Target, ribosomal protein L25 (general stress protein Ctc) from Chamaesiphon: MEISVELKQRAAGTKPNALRRSGHIPVNLYGHDGDKSLLLTLDAKSVENLIKKARINKTPVEVSIPELSWKGTTVIKEIQTHPWKNFPYHLSFHAVQN

Starting binder, an 82-residue minibinder: SDEEILEEYMEMFKDEVDDDFVEDFVKDFGDDEREIEKVVDFQVRLLELKGGKVSKSLKKRIEKEMLKYLRERIREIKRRLQ

Backbone model:
């Protein structure tokens, strides 16, 4: 069973709550280039589906970032849930290369 | 510098803790101090994922400034809702 997602870069100056109101969740990706972190987005429906299928730190998730010509195998490292509304607020992906 | 890092964290915090966020908080919790502290703890964690970890002493300064800011925003929003 393969799980894959397409991540997009955040537009410059986009506020995180405006992003959420437009149906997207802020995400980051690290482990692809030393200590660097990429600031990305994923649509909320894809996040809901991903969380249902993937176990944190276990399930391989194939990530594609066409804008950066980047593809790689990752895991979900952390899911940040809104502290009292309990919806997905932010996701962290970690590359599992080499 | 520590001052530049503090400013960056506060700018990111203000972007996350906008008027809608604070209104939702006030609606559910008013000015409950325990819940305010939970929000700051959550936001500091979130911002460390974006901006990288900071020293323990700088983190305490950041938390103090975030608490001060959030308390003031709550007072302002409560006044507007009267």
């Amino acid at each position: 069973m393969e799980i894959s997602v397409e991540l997009k870069q955040r537009a410059a100056g986009t506020k995180p709550n405006a992003l959420r109101r437009s149906g997207h969740i802020p995400v980051n990706l690290y482990g692809h280039d030393g200590d660097k972190s990429l600031l990305l987005t994923l649509d909320a429906k894809s996040v809901e589906n991903l969380i249902k299928k993937a176990r944190i730190n276990k399930t391989p998730v194939e990530v594609s970032i066409p804008e950066l010509s980047w593809k790689g195998t990752t895991v979900i490292k952390e899911i940040q849930t809104h502290p009292w509304k309990n919806f997905p607020y932010h996701l962290s992906f970690h590359a599992v290369q080499n | 510098s520590d001052e530049e890092i503090l400013e960056e964290y506060m700018e990111m915090f203000k972007d996350e803790v906008d008027d809608d966020f604070v209104e939702d908080f006030v609606k559910d919790f008013g000015d409950d101090e325990r819940e305010i502290e939970k929000v700051v703890d959550f936001q500091v964690r979130l911002l460390e994922l974006k901006g990288g970890k900071v020293s323990k002493s700088l983190k305490k300064r950041i938390e103090k400034e975030m608490l001060k800011y959030l308390r003031e925003r709550i007072r302002e929003i409560k006044r507007r809702l009267q």

The site on the target includes a basic patch (K15, R20 and R21, around P16 and N17), a loop bearing P83, W84 and K85, and a sheet surface with E78, Q80, Y89 and H90. All structures are computed, and each mutation's effect is inferred from a prediction rather than measured. Each round starts from, and is compared with, the best design so far, called the parent sequence.

Can I order D15->L, D18->N and F25->Y together without worrying about losing binding? No, predicted binding drops sharply. In the parent sequence, binder D15 and D18 form salt bridges with target K15 and R21, and binder F25 rests against target W84. The variant cannot be placed reliably, so its contacts are unknown. Removing two acids from a basic patch is a plausible cause, though the new hydroxyl at position 25 may contribute.

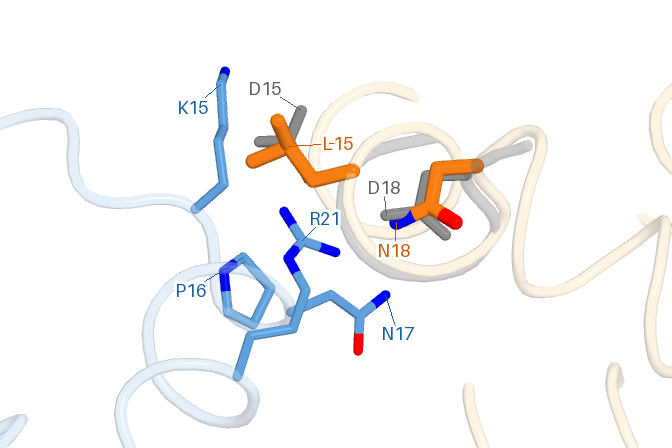
D15->L and D18->N are laid onto the earlier pose, with old side chains gray, new ones orange, and target K15, P16, N17 and R21 blue. These views use one predicted model apiece and draw its polar contacts as dashes; a bond that most other predictions lack is treated as absent in the text.

If we swap in E35->M, does the binder hold onto the target any differently? Not really; the predicted hold is about the same. E35, in the binder's third helix, has no steady target contact, whereas methionine reaches target W84. A flexible nonpolar chain suits an indole ring, but the added contact brings no clear benefit here, and the mutation is not kept.

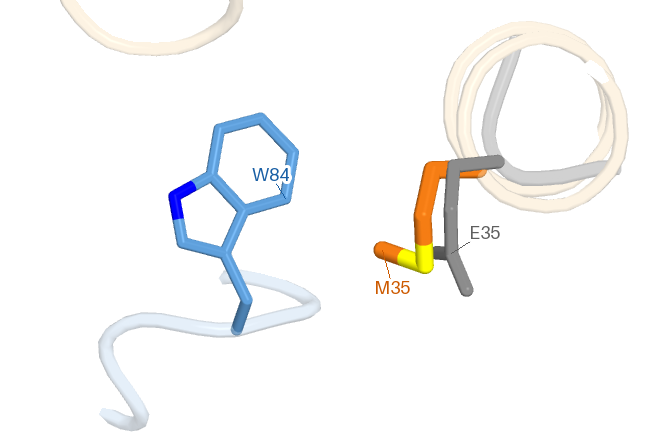
Binder E35->M is shown with target W84.

Is a variant with D15->Y and K50->M likely to gain or lose affinity? It is predicted to lose affinity, so the parent sequence stands. Binder Y15 still touches target K15 but gives up the salt bridge and the contact with target P16. Binder M50 removes a positive charge near target R10 and lies against target H90. Elsewhere, binder E16 loses its hydrogen bond to target Y89. The lost charge pair may outweigh any relief at position 50, but neither mutation is tested alone.

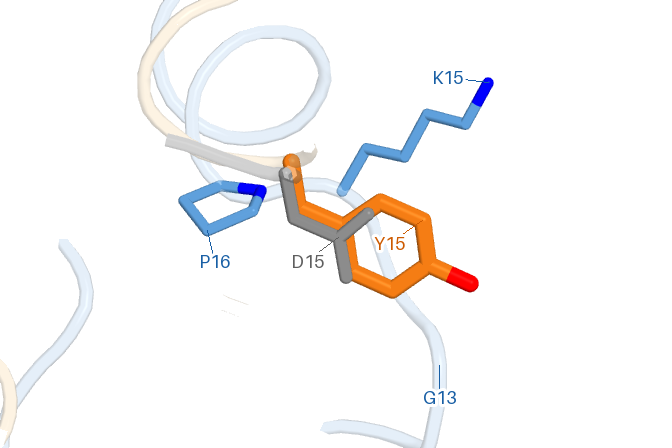
Binder D15->Y is shown with target G13, K15 and P16.

Would you expect F25->L with E35->M to loosen the binder's hold? No, the modelled hold tightens, and both mutations enter the parent sequence. L25, in the binder's second helix, meets target W84 as phenylalanine did, and M35 joins it there. Binder K38 also gains a hydrogen bond to the backbone of target P83. Since E35->M alone changes little, the gain appears to need L25, by itself or with M35. The smaller side chain may let the tryptophan's loop settle more comfortably.

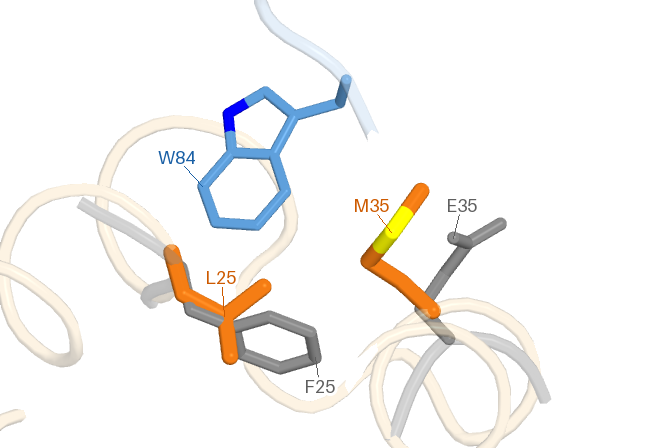
Binder F25->L and E35->M are shown with target W84.

Are E16->W, F21->W, D24->G and L49->F tolerated without loss of affinity? No, predicted affinity falls steeply, and none is kept. Binder E16, in the first helix, normally touches target P16, pairs with R20, and hydrogen-bonds to N17 and Y89. Binder F21 and L49 contact target W84 and Q80, while binder D24 pairs with target K85. No dependable pose emerges to separate the possible costs of lost charges, added bulk and a helix-weakening glycine.

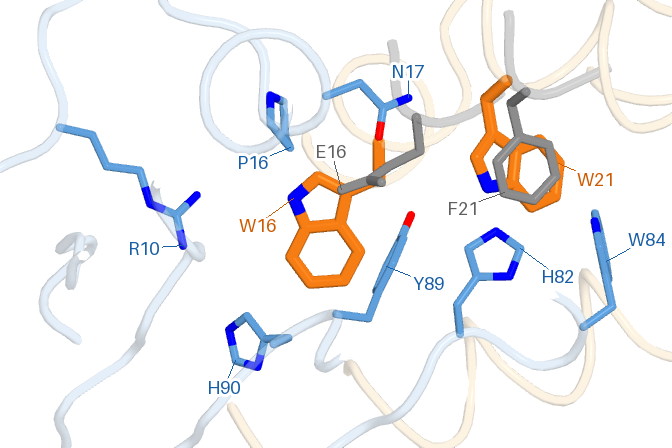
Binder E16->W and F21->W are shown with target residues including P16, N17, W84 and Y89.

If the binder carries F21->I, F29->I, L46->D and L49->Y, does its binding get stronger? No, it is predicted to weaken greatly, and the parent sequence stays. Beforehand, binder F21 and F29 lie against target W84, L46 against target Y89 and H90, and L49 against target Q80. The new contacts are uncertain. Putting aspartate where leucine covers two rings could carry a heavy desolvation cost, although any of the four mutations may share the blame.

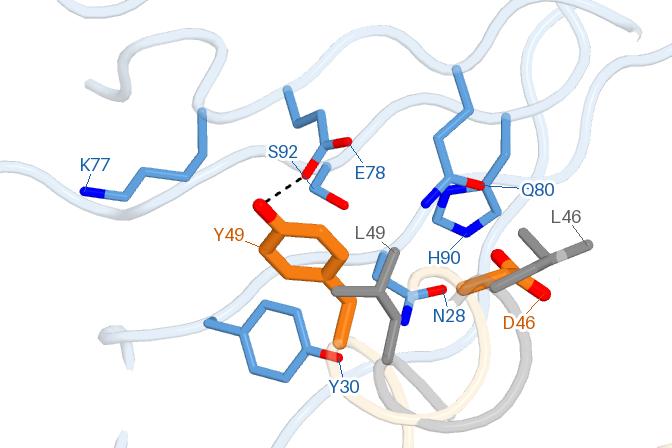
Binder L49->Y and L46->D are shown with target residues including N28, Y30, E78, Q80 and H90.

Can I order E16->S with F42->Y and count on keeping binding? No, binding is expected to drop a long way, so both are set aside. Serine cannot replace the salt bridge from binder E16 to target R20. Binder F42, in the third helix, nestles among target Q80, T81, P83 and Y89, where an extra hydroxyl might lack room or a partner. Both explanations are inferences, since the variant has no trustworthy pose.

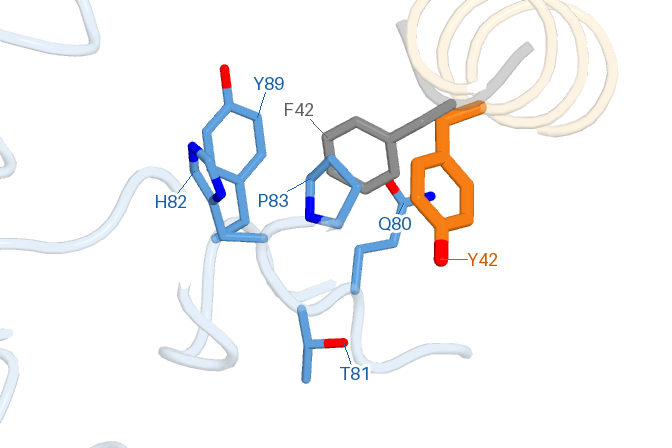
Binder F42->Y is shown with target Q80, T81, H82, P83 and Y89.

If we swap in E16->R and D18->L, does the binder's hold change? Yes, it loses much of its predicted hold, and neither mutation is kept. Binder E16 and the loop residue D18 ordinarily pair with target R20 and R21, and both hydrogen-bond to target N17. The variant's placement is unresolved, but a positive charge and a nonpolar side chain seem poor partners for two arginines.

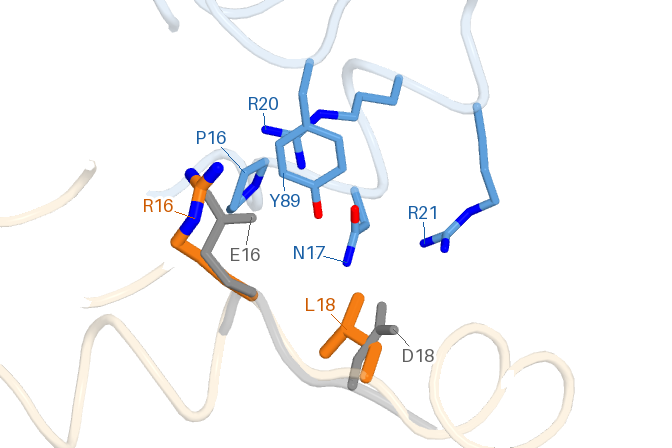
Binder E16->R and D18->L are laid onto the earlier pose beside target P16, N17, R20, R21 and Y89.

Which way is affinity likely to move with E16->Q, D20->M and F42->N? It is predicted to fall substantially, leaving the parent sequence unchanged. Glutamine keeps roughly the shape of binder E16 without the charge that pairs with target R20. Methionine removes the acid that binder D20 offers target R21, and asparagine replaces the broad ring of binder F42 with a small polar group. No reliable complex is found, so charge and packing both remain suspects.

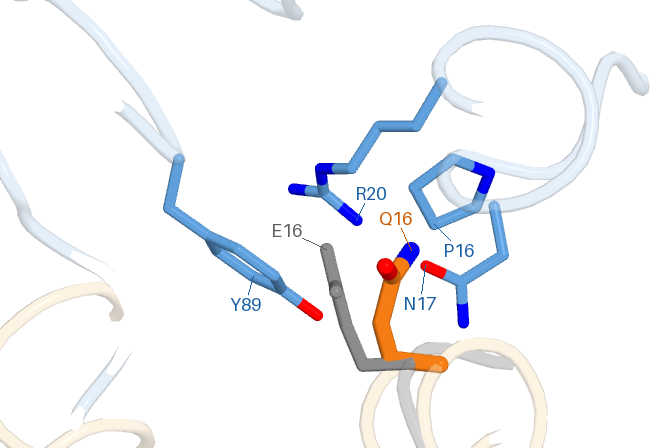
Binder E16->Q is laid onto the earlier pose beside target P16, N17, R20 and Y89.

Would you expect E16->V, D18->N and Q43->Y to loosen the hold? Yes, the computed hold loosens severely, and the variant is dropped. The binder gives up acids that pair with target R20 and R21, while Q43, which only grazes target Y89, becomes a bulky ring. The resulting contacts cannot be assigned. Asparagine can still hydrogen-bond, but missing charge is again a plausible cause.

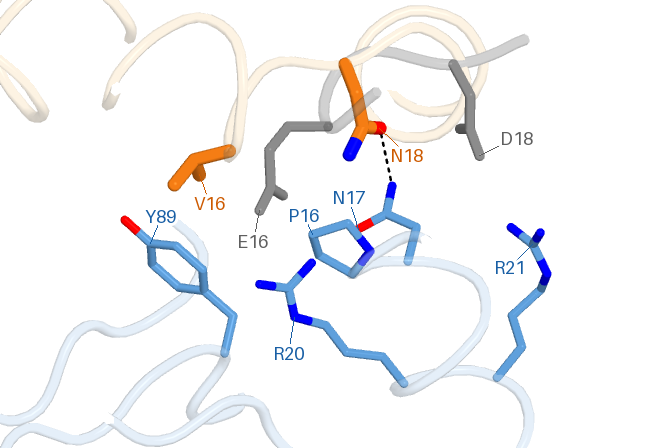
Binder E16->V and D18->N are shown with target P16, N17, R20, R21 and Y89.

Does the binder tolerate L25->V, D28->F, F29->M and Q43->W without losing affinity? No, the predicted loss is large, and none carries forward. In the parent sequence, binder L25 and F29 flank target W84 and D28 hydrogen-bonds to it, while binder Q43 brushes target Y89. The variant finds no convincing pose. Reshaping so much of the tryptophan's surroundings, including its polar partner, may spoil the fit.

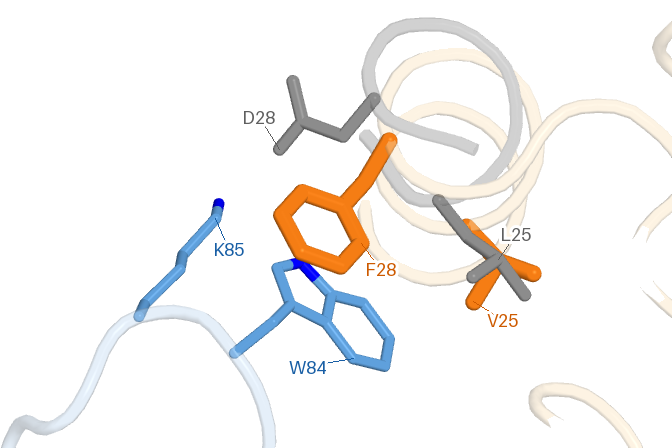
Binder D28->F and L25->V are shown with target W84 and K85.

With D18->L and F29->T, would binding get stronger? No, modelled binding weakens, so the parent sequence remains. Binder L18 barely reaches target N17, losing aspartate's hydrogen bond there and its salt bridge to target R21. Binder E16 also loses its backbone hydrogen bond with N17. Binder T29 still contacts target W84, which suggests, without isolating it, that position 18 is the larger problem.

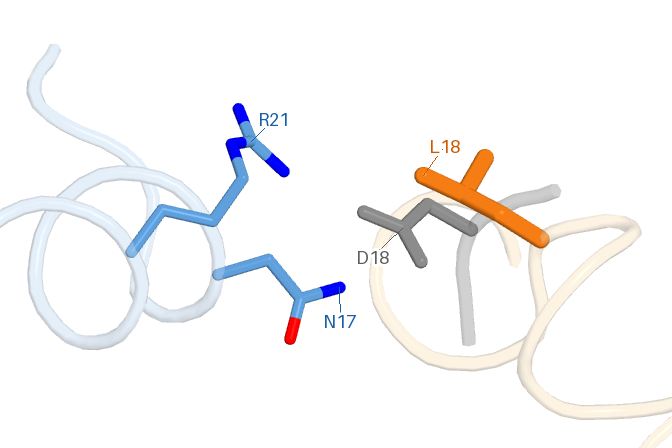
Binder D18->L is shown with target N17 and R21.

Can I order F29->V without worrying about losing binding? Yes, binding is predicted to improve, and V29 joins the parent sequence. Valine keeps the second helix's contact with target W84 using less bulk, while binder L49 shifts from target Q80 to H90. This single mutation earns the credit, though the contacts do not fully explain why. A compact nonpolar group may let the helices seat better.

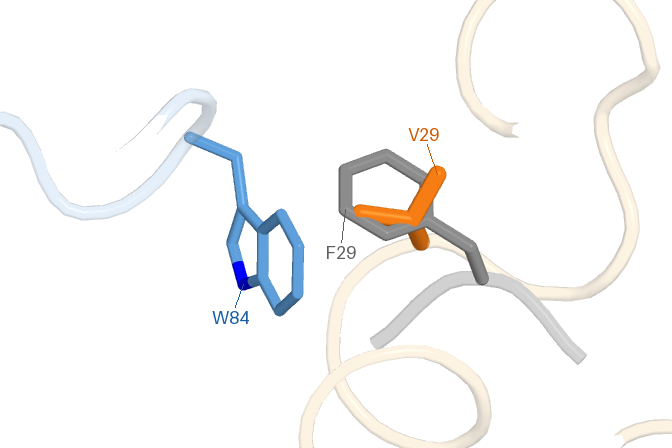
Binder F29->V is shown with target W84.

If we swap in L6->E, L49->T, K50->Q and E72->R, does the binder hold on any differently? Yes, it is predicted to hold on better, and all four are kept. Binder K50 sits near the like charge of target R10, whereas neutral Q50 hydrogen-bonds to that arginine. Binder T49 retains a backbone hydrogen bond with target N28 but loses leucine's contact with H90. Binder positions 6 and 72 make no steady target contact before or after. Replacing repulsion with a hydrogen bond is an appealing explanation, but it is not tested separately.

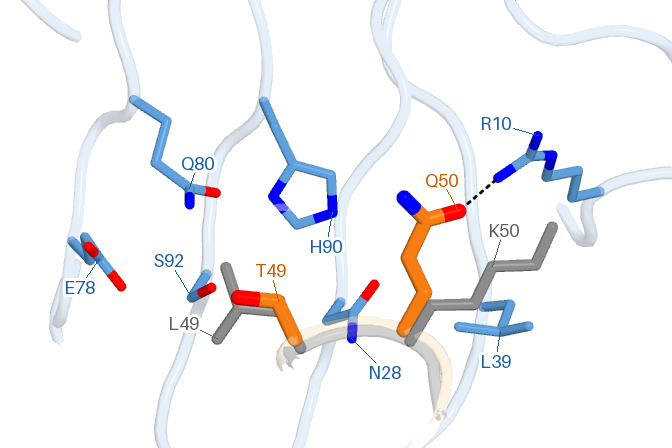
Binder L49->T and K50->Q are shown with target residues including R10, N28, Q80 and H90.

Is the combination of M12->A, Q43->M and T49->V likely to gain or lose affinity? It is expected to gain, and it becomes the parent sequence. The backbone hydrogen bond at binder position 49 moves from target N28 to Y30. Binder position 12 stays out of steady contact, and M43 loses glutamine's faint touch on target Y89. Binder F42, L46 and Q50 add packing against target H82, Q80 and H90, respectively, while binder E16 loses its hydrogen bond to Y89. The third helix seems to fit the sheet better, though no single mutation can be credited.

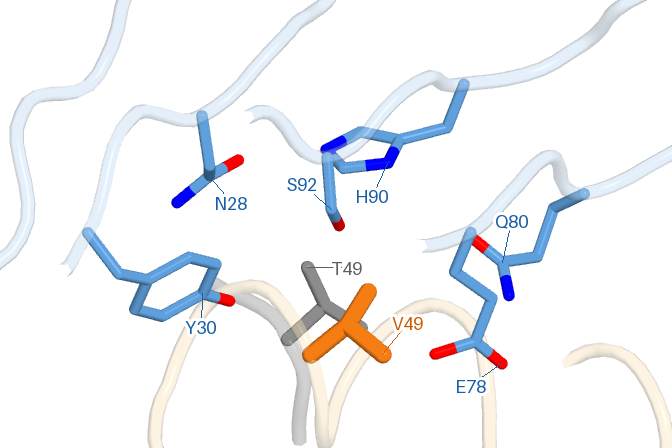
Binder T49->V is shown with target residues including N28, Y30, Q80 and H90.

Would you expect E8->L to loosen the binder's hold? No, the predicted hold is essentially unchanged. Neither glutamate nor leucine at this first-helix position contacts the target steadily, which may be why this acid is dispensable. The parent sequence keeps E8.

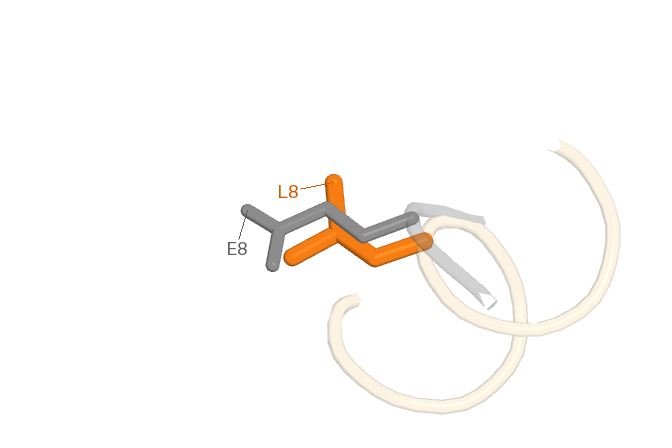
Binder E8->L is shown with no target residue close enough to draw.

Are D20->Y, D28->H and V29->I tolerated without loss of affinity? No, computed affinity declines, and they are not adopted. Binder Y20 only skims target R21, where aspartate makes a salt bridge. Binder H28 still touches target W84 but loses the hydrogen bond to it and the salt bridge to K85. Binder I29 and M35 both slip out of contact with W84, and a new hydrogen bond to it from binder D24 apparently cannot compensate.

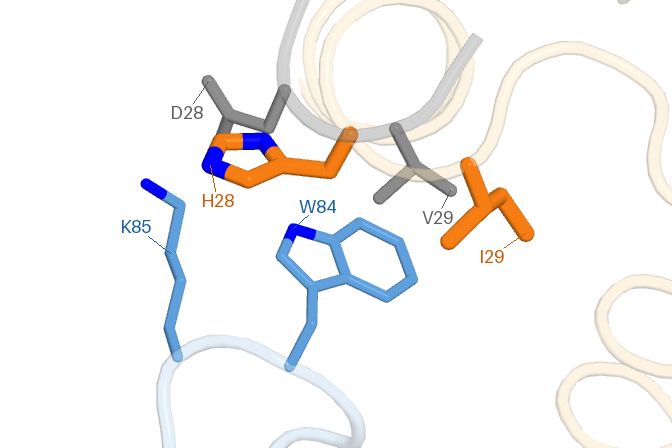
Binder D28->H and V29->I are shown with target W84 and K85.

The best design overall carries L6->E, M12->A, F25->L, F29->V, E35->M, Q43->M, L49->V, K50->Q and E72->R. It is predicted to bind far better than the start, with a confidently modelled interface.

Its sequence is: SDEEIEEEYMEAFKDEVDDDFVEDLVKDVGDDERMIEKVVDFMVRLLEVQGGKVSKSLKKRIEKEMLKYLRRRIREIKRRLQ

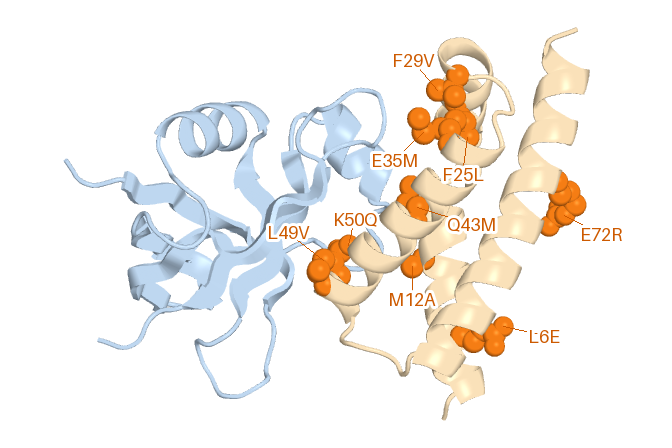
The final complex is shown with the target pale blue, the binder pale orange, and side chains that differ from the start as orange spheres.

The predictions favor acids at binder positions 15, 16, 18 and 20, facing target K15, R20 and R21. Every variant that replaces one fares worse, though always alongside other mutations. Around target W84, they favor a nonpolar cradle of binder F21, L25, V29, M35 and V39, edged by D24 and D28 pairing with target K85. Bigger is not necessarily better there, since leucine at 25 (with M35) and valine at 29 are preferred to phenylalanine.

Along the target's sheet, the favored binder keeps aromatic F42 and nonpolar L46 for packing, R45 opposite target E78, a compact V49, and a neutral hydrogen-bonding Q50 beside target R10. The predictions argue against stripping acids from the interface, putting polar groups at binder positions 42 or 46, and crowding the site with new aromatic rings, although these cautions all rest on mutations made in combination.